# A nanobody against the Parashewanella DUF3077 protein: interface review

A surface that mixes greasy side chains with charged ones poses a chemical problem: a binder has to cover the nonpolar patches without stripping water from charges it cannot pair. This site on the DUF3077 domain-containing protein from Parashewanella was such a surface. Its helices presented leucines, methionines and tyrosines beside several acidic residues and an arginine, with an N-terminal loop nearby.

Target sequence: MPSYAFDLSKNQHVAVRRLMAEVYTKFTLAIRQQHFTCAHKYSGMASALVRVCLVVLNDYELYLMCELLADVLQAQMEYHQYLKAA

Starting nanobody (VHH): QVQLQESGGGLVQAGGSLRLSCAASERLSSLSLSGWYRQAPGKEREFVATILSRGGTNYADSVKGRFTISRDNAKNTVYLQMNSLKPEDTAVYYCAAAVLIGGWIYSYWGQGTQVTVSS

A model of the two together, with the target as the first chain:
């Protein structure tokens, strides 16, 4: 089994992988620019992808990977809020 | 490069218990997702359990209530406690981890440990 979690022979996996990368990139840019409302919006997009993968695509591997993305972005939102409060 | 090494597999009677361990070469706190998959002969690899860096867990329906995933960040180890084992649980169990780097998800796999449940 290759090191990737995605099955790149499946079109849905390729598309979701690219969409996840886009969401992460826009979130990261928003954080760097201190556009925190926009960063929160992109974190919410990751959460929406979790629901799409589970409910619409019924693909548990995509669901788990989107859950990974959502967890990472939420952790970064919490870390930033912690630093701002300090 | 993340290296994963499983241990704790073996032969056990139905109704028994085993605990699988997975030692990681990188800090678990830097791994976004860790978990276990299994593959029985002639079957596709099957998701068993995962744990997120923030502690959220997911279980396959076939193991809910019987298996528990946990991690020990100090020992850099992920555990799968398997109780009430059934012959249907016989498989090679693989430790897996995933990490997000630059917006891309990469996964890593151990070499597998055999679990055999005799009736």
């Amino acid at each position: 089994m290759p090191s990737y979690a995605f099955d790149l022979s499946k079109n849905q996996h390729v598309a979701v992988r690219r969409l996840m990368a886009e969401v992460y990139t826009k979130f990261t840019l928003a954080i760097r620019q201190q556009h925190f409302t926009c960063a929160h919006k992109y974190s919410g997009m990751a959460s929406a992808l979790v629901r799409v993968c589970l409910v619409v695509l019924n693909d548990y591997e995509l669901y788990l990977m989107c859950e990974l993305l959502a967890d990472v972005l939420q952790a970064q939102m919490e870390y930033h809020q912690y630093l701002k409060a300090a | 490069q993340v290296q994963l090494q499983e241990s704790g597999g073996g032969l056990v009677q139905a109704g028994g218990s085993l605990r699988l361990s997975c030692a990681a070469s990188e800090r678990l706190s830097s791994l976004s997702l860790s978990g276990w998959y299994r593959q029985a002969p002639g079957k596709e690899r099957e998701f068993v359990a995962t744990i997120l860096s923030r502690g959220g867990t997911n279980y396959a329906d076939s193991v809910k209530g019987r298996f528990t995933i946990s991690r020990d960040n100090a020992k850099n180890t992920v555990y799968l406690q398997m109780n009430s084992l059934k012959p249907e649980d016989t498989a090679v169990y693989y430790c897996a981890a995933a990490v997000l780097i630059g917006g891309w998800i990469y996964s890593y796999w151990g070499q597998g440990t055999q679990v055999t449940v005799s009736s």

All structures and binding effects described here were predicted, not measured. Residues are numbered sequentially along each chain, without an antibody numbering scheme. Each step made one mutation in the current lead, the best design up to that point, and was judged against it.

## CDR3, the helical face and the N-terminal loop

Step 1, L100Y in CDR3, made the nanobody more likely to bind, by the model. The leucine had rested against target Y24, L68, L69 and V72. The tyrosine kept Y24, L68 and L69 and exchanged V72 for M20, so its larger ring may have suited this nonpolar patch better. The pose also shifted: binder F47 left target Y60 and L64 for P2, binder W104 reached target L8, and the backbone of binder S53 gained a hydrogen bond to target D71. L100Y was carried forward.

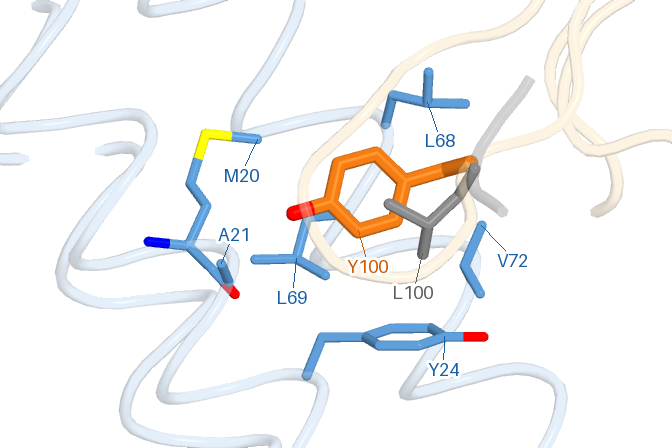
L100Y is shown with the old side chain in gray, the new one in orange, and target residues including M20, Y24, L68 and L69 in blue. Dashes in these pictures mark polar contacts in a single prediction; the text counts only contacts that most of the models share.

Step 2 introduced A98H, also in CDR3, and the predicted likelihood of binding rose. Alanine had made no lasting contact, whereas histidine reached Y4 in the target's N-terminal loop. That added contact plausibly outweighed the loss of packing between binder Y100 and target L68. The design with L100Y and A98H became the current lead.

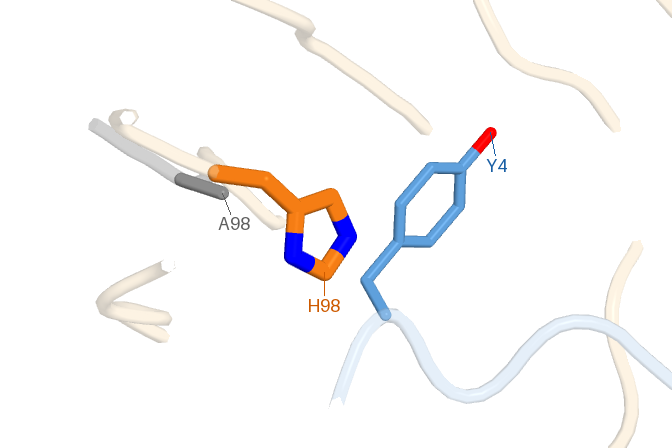
A98H is shown beside target Y4.

## CDR1 and CDR2 around target L68

With L33Y in CDR1, step 3 gave a variant that the model found far less likely to bind. The leucine had lain against target Y4 in the current lead. No reliable pose emerged for the variant, so crowding by the larger ring was only a possible explanation. L33 stayed.

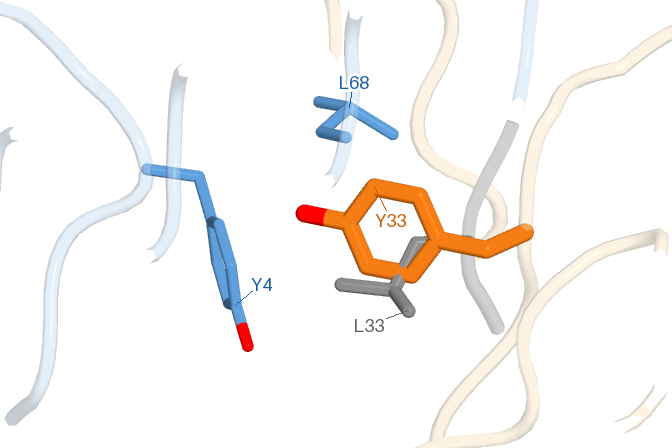
L33Y is shown with target Y4 and L68.

Step 4, L52K in CDR2, sharply lowered the modelled chance of binding. Leucine had packed against target E67, L68 and D71. Lysine stayed against the acids and formed a salt bridge with E67, but lost L68. The nanobody shifted too, with its L33 moving from target Y4 to E67 and L68. Despite the acidic neighbors, nonpolar packing seemed to be worth more here than a complementary charge, and the mutation was dropped.

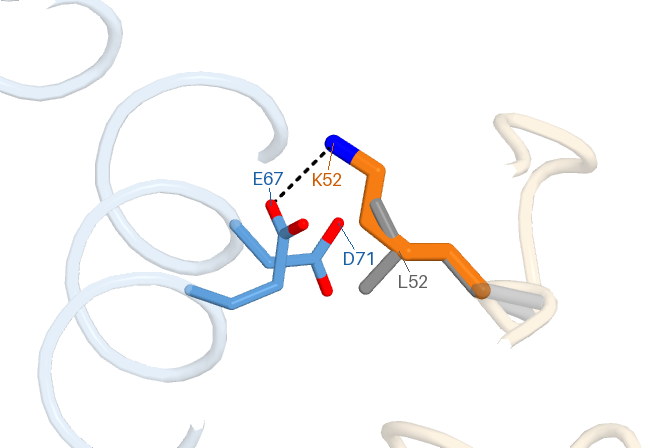
L52K is shown with target E67 and D71, with the old binder overlaid on the new pose.

## The far side of CDR3

W104T, in step 5, left the nanobody less likely to bind, by the model. Tryptophan had leaned on target L8 and R17, while the much smaller threonine found no steady partner. The backbone hydrogen bond from binder G103 to target R17 also disappeared. Releasing this edge of the site probably explained the decline, and W104 was retained.

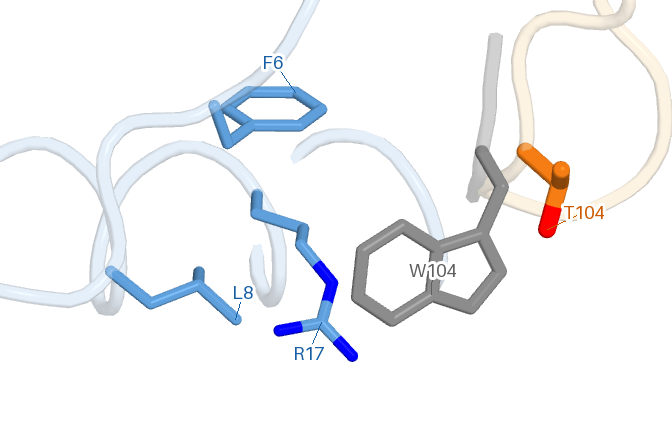
W104T is shown with target F6, L8 and R17.

Step 6 tested I105Y, and the model judged binding less likely. Isoleucine had touched target Y4, M65 and L68. Tyrosine kept these, added F6 and M20, and hydrogen-bonded to the backbone of M65. Elsewhere, binder R54 lost its backbone hydrogen bond to target D71, and binder F47 left target M1. The richer local contacts did not explain the result, although fitting the ring may have carried a cost across the interface. The lead kept I105.

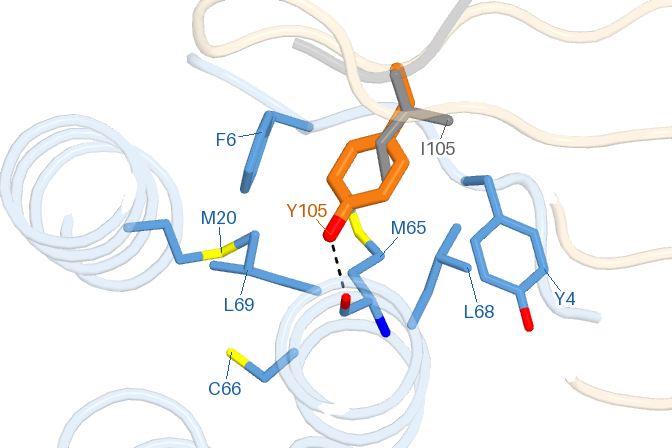
I105Y is shown among target residues including Y4, F6, M20, M65 and L68.

## CDR2 along the acidic helix

After R54S in step 7, binding was predicted to be less likely. Arginine had stretched along target D71, Q74 and A75, forming salt bridges with D71 and E78. Serine managed only a hydrogen bond to D71. Both reach and positive charge were removed, and either could have mattered. R54 remained.

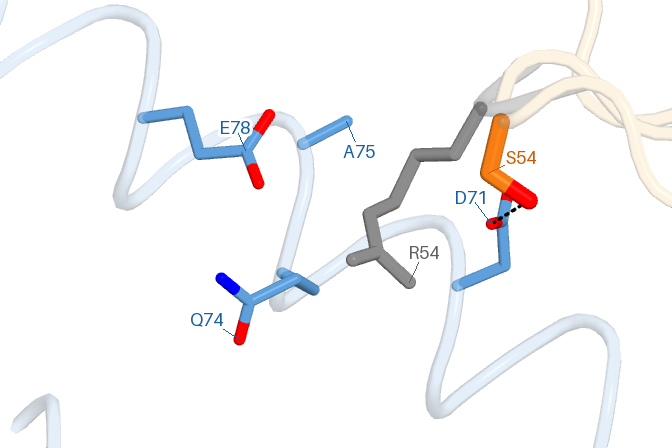
R54S is shown with target D71, Q74, A75 and E78.

Step 8, N58L, produced a design far less likely to bind, by the model. Asparagine had only grazed target Y60 and L64 in the current lead. Leucine settled against Y60 and Y63, but the pose moved, separating binder S32 from target L68 and binder L33 from target Y4. The added nonpolar surface may have favored a poorer overall placement. The mutation was not kept.

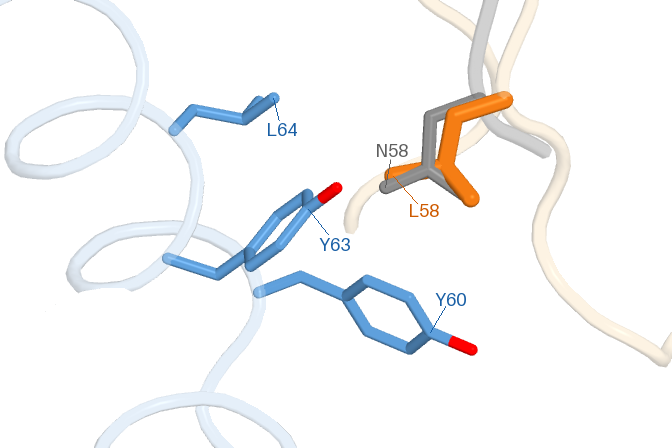
N58L is shown with target Y60, Y63 and L64, with the old binder overlaid on the new pose.

## CDR3 side chains facing Y24, R17 and Y4

In step 9, Y100I reduced the computed likelihood of binding. In the current lead, tyrosine had packed against target M20, Y24 and L69 and hydrogen-bonded to the M20 backbone. Isoleucine instead touched Y24, L68, L69 and V72, just as the original leucine had. Binder G103 and W104 also lost their respective contacts with target R17 and L8. This supported the idea that reaching M20 was useful, and Y100 stayed.

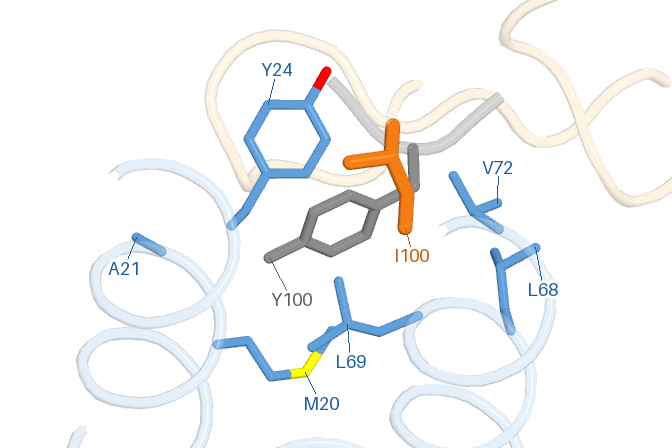
Y100I is shown with target M20, A21, Y24, L68, L69 and V72.

Step 10 made W104D, which was about as likely to bind as the current lead, by the model. Aspartate replaced the tryptophan's packing against target L8 and R17 with a salt bridge to R17. Binder G103 lost its hydrogen bond, as it had with threonine at 104, so the salt bridge may have supplied the compensation that threonine lacked. With no clear gain, the lead kept W104.

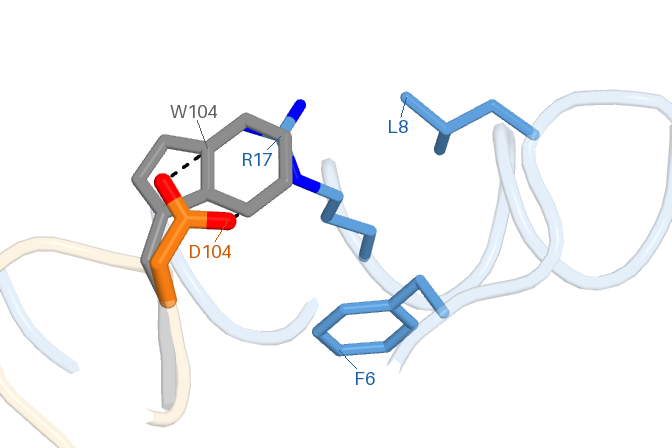
W104D is shown with target F6, L8 and R17.

H98Y followed in step 11, and the model rated it less likely to bind. Both rings packed against target Y4, so the local contact did not distinguish them. Binder R54 lost its salt bridge with target D71, which hinted at an indirect cost of the larger ring. Histidine was retained.

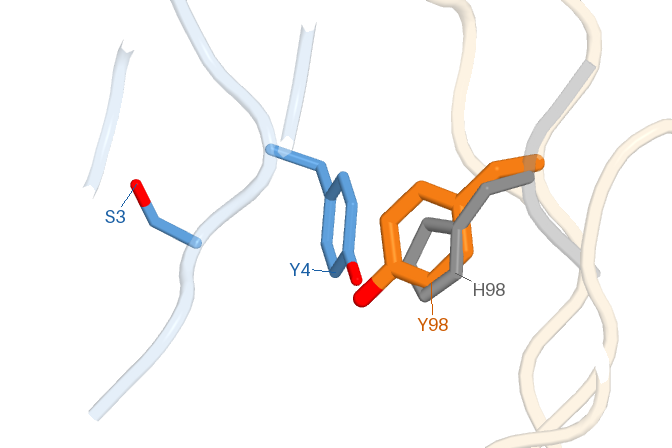
H98Y is shown with target S3 and Y4.

Step 12, I101M, left the predicted chance of binding essentially unchanged. Isoleucine had only brushed target Y24, and methionine made no persistent contact. Neither seemed to contribute much to the interface, and the lead kept I101.

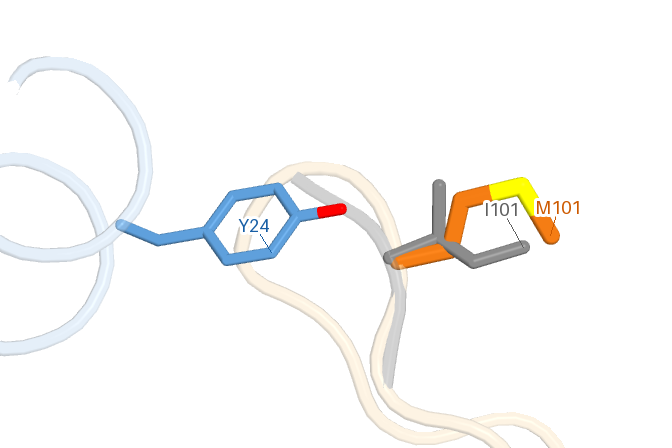
I101M is shown near target Y24.

By the model, Y100R in step 13 made binding less likely. Arginine retained target L69 but gave up the tyrosine's packing against M20 and Y24 and its hydrogen bond to the M20 backbone. The pose shifted as well. A flexible, charged side chain was probably a poor match for this largely nonpolar patch, and the mutation was set aside.

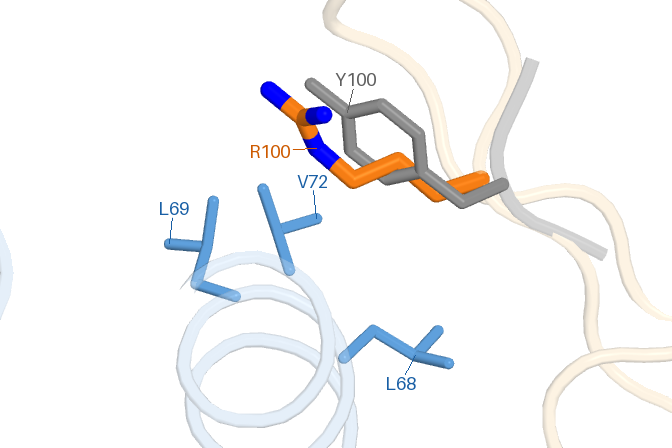
Y100R is shown with target L68, L69 and V72, with the old binder overlaid on the new pose.

Step 14 tried H98V, and the modelled likelihood of binding fell steeply. Valine still touched target Y4, while binder G103 lost its hydrogen bond to target R17 and binder L33 gained target L68. These changes did not account for so large a drop. H98 stayed, having outranked alanine, tyrosine and valine, which suggested that its particular shape or polarity mattered beyond simply reaching Y4.

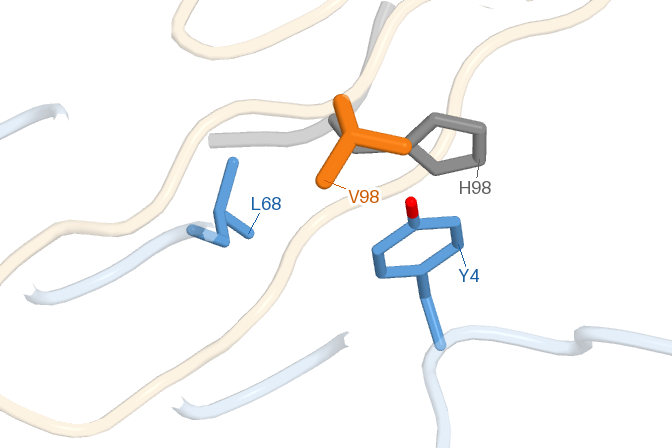
H98V is shown with target Y4 and L68.

## CDR2 and CDR1 along target E67 to Q76

The L52R variant of step 15 was far less likely to bind, by the model. Leucine had sat against target E67, L68 and D71, but the arginine variant could not be placed with confidence, leaving no new contacts to interpret. Together with L52K, it suggested that this position tolerated long, positive side chains poorly. L52 was kept.

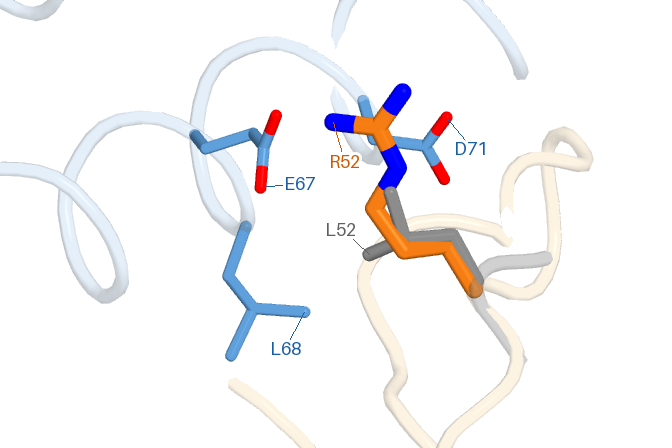
L52R is shown with target E67, L68 and D71, with the variant overlaid on the earlier design's pose.

Step 16, L31N in CDR1, made binding far more likely in the prediction. Leucine had had no stable contact with the target, whereas asparagine packed against target V72. Binder L33 gained target L68 as binder S32 lost it, binder E46 replaced F47 against target M1, and binder T50 reached target Y4. Exchanging an unused greasy side chain for a polar one may have helped the loop settle, though the V72 contact alone hardly explained the size of the gain. L31N was carried forward.

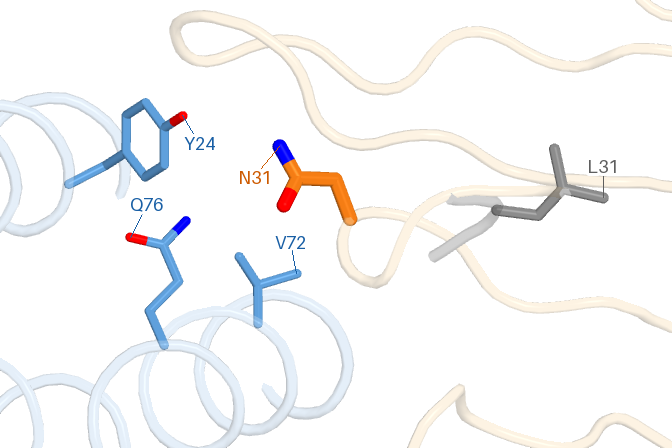
L31N is shown with target Y24, V72 and Q76, with the old binder overlaid on the new pose.

## The whole interface

The best design combined L31N, A98H and L100Y. By the model, it was far more likely to bind than the starting nanobody, and its interface was predicted with confidence.

Final sequence: QVQLQESGGGLVQAGGSLRLSCAASERLSSNSLSGWYRQAPGKEREFVATILSRGGTNYADSVKGRFTISRDNAKNTVYLQMNSLKPEDTAVYYCAAHVYIGGWIYSYWGQGTQVTVSS

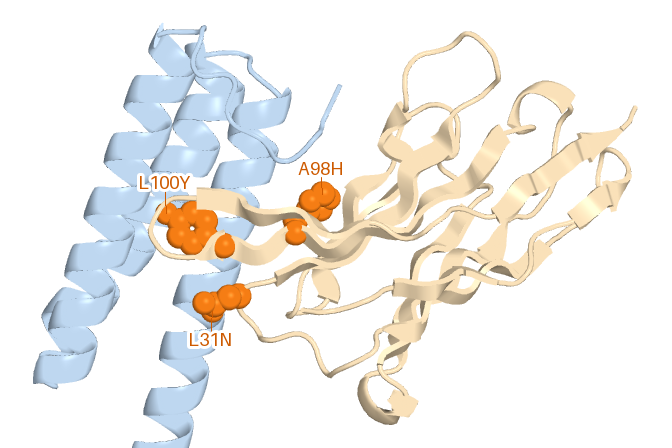
The final complex is shown with the target in pale blue, the binder in pale orange, and the side chains changed by L31N, A98H and L100Y as orange spheres.

On the target's nonpolar face, the predictions favored tyrosine at binder position 100, where it covered target M20, Y24, L68 and L69 and hydrogen-bonded to the M20 backbone. They preferred histidine at 98 against target Y4, and isoleucine over tyrosine at 105. Position 104 appeared to need a side chain that engaged target R17, through either aromatic packing or a negative charge, while 101 accepted isoleucine and methionine alike.

Along the acidic helix, they favored arginine at binder position 54 to pair with target D71 and E78, but leucine at 52 to cover target L68. Asparagine was preferred to leucine at both 31 and 58, with binder N58 hydrogen-bonding to target E67 in the final complex.

The predictions argued most strongly against lysine or arginine at binder position 52, tyrosine in place of leucine at 33, leucine at 58 and valine at 98. They also cautioned against choosing a side chain for an extra salt bridge or more packing without checking what the rest of the interface gave up.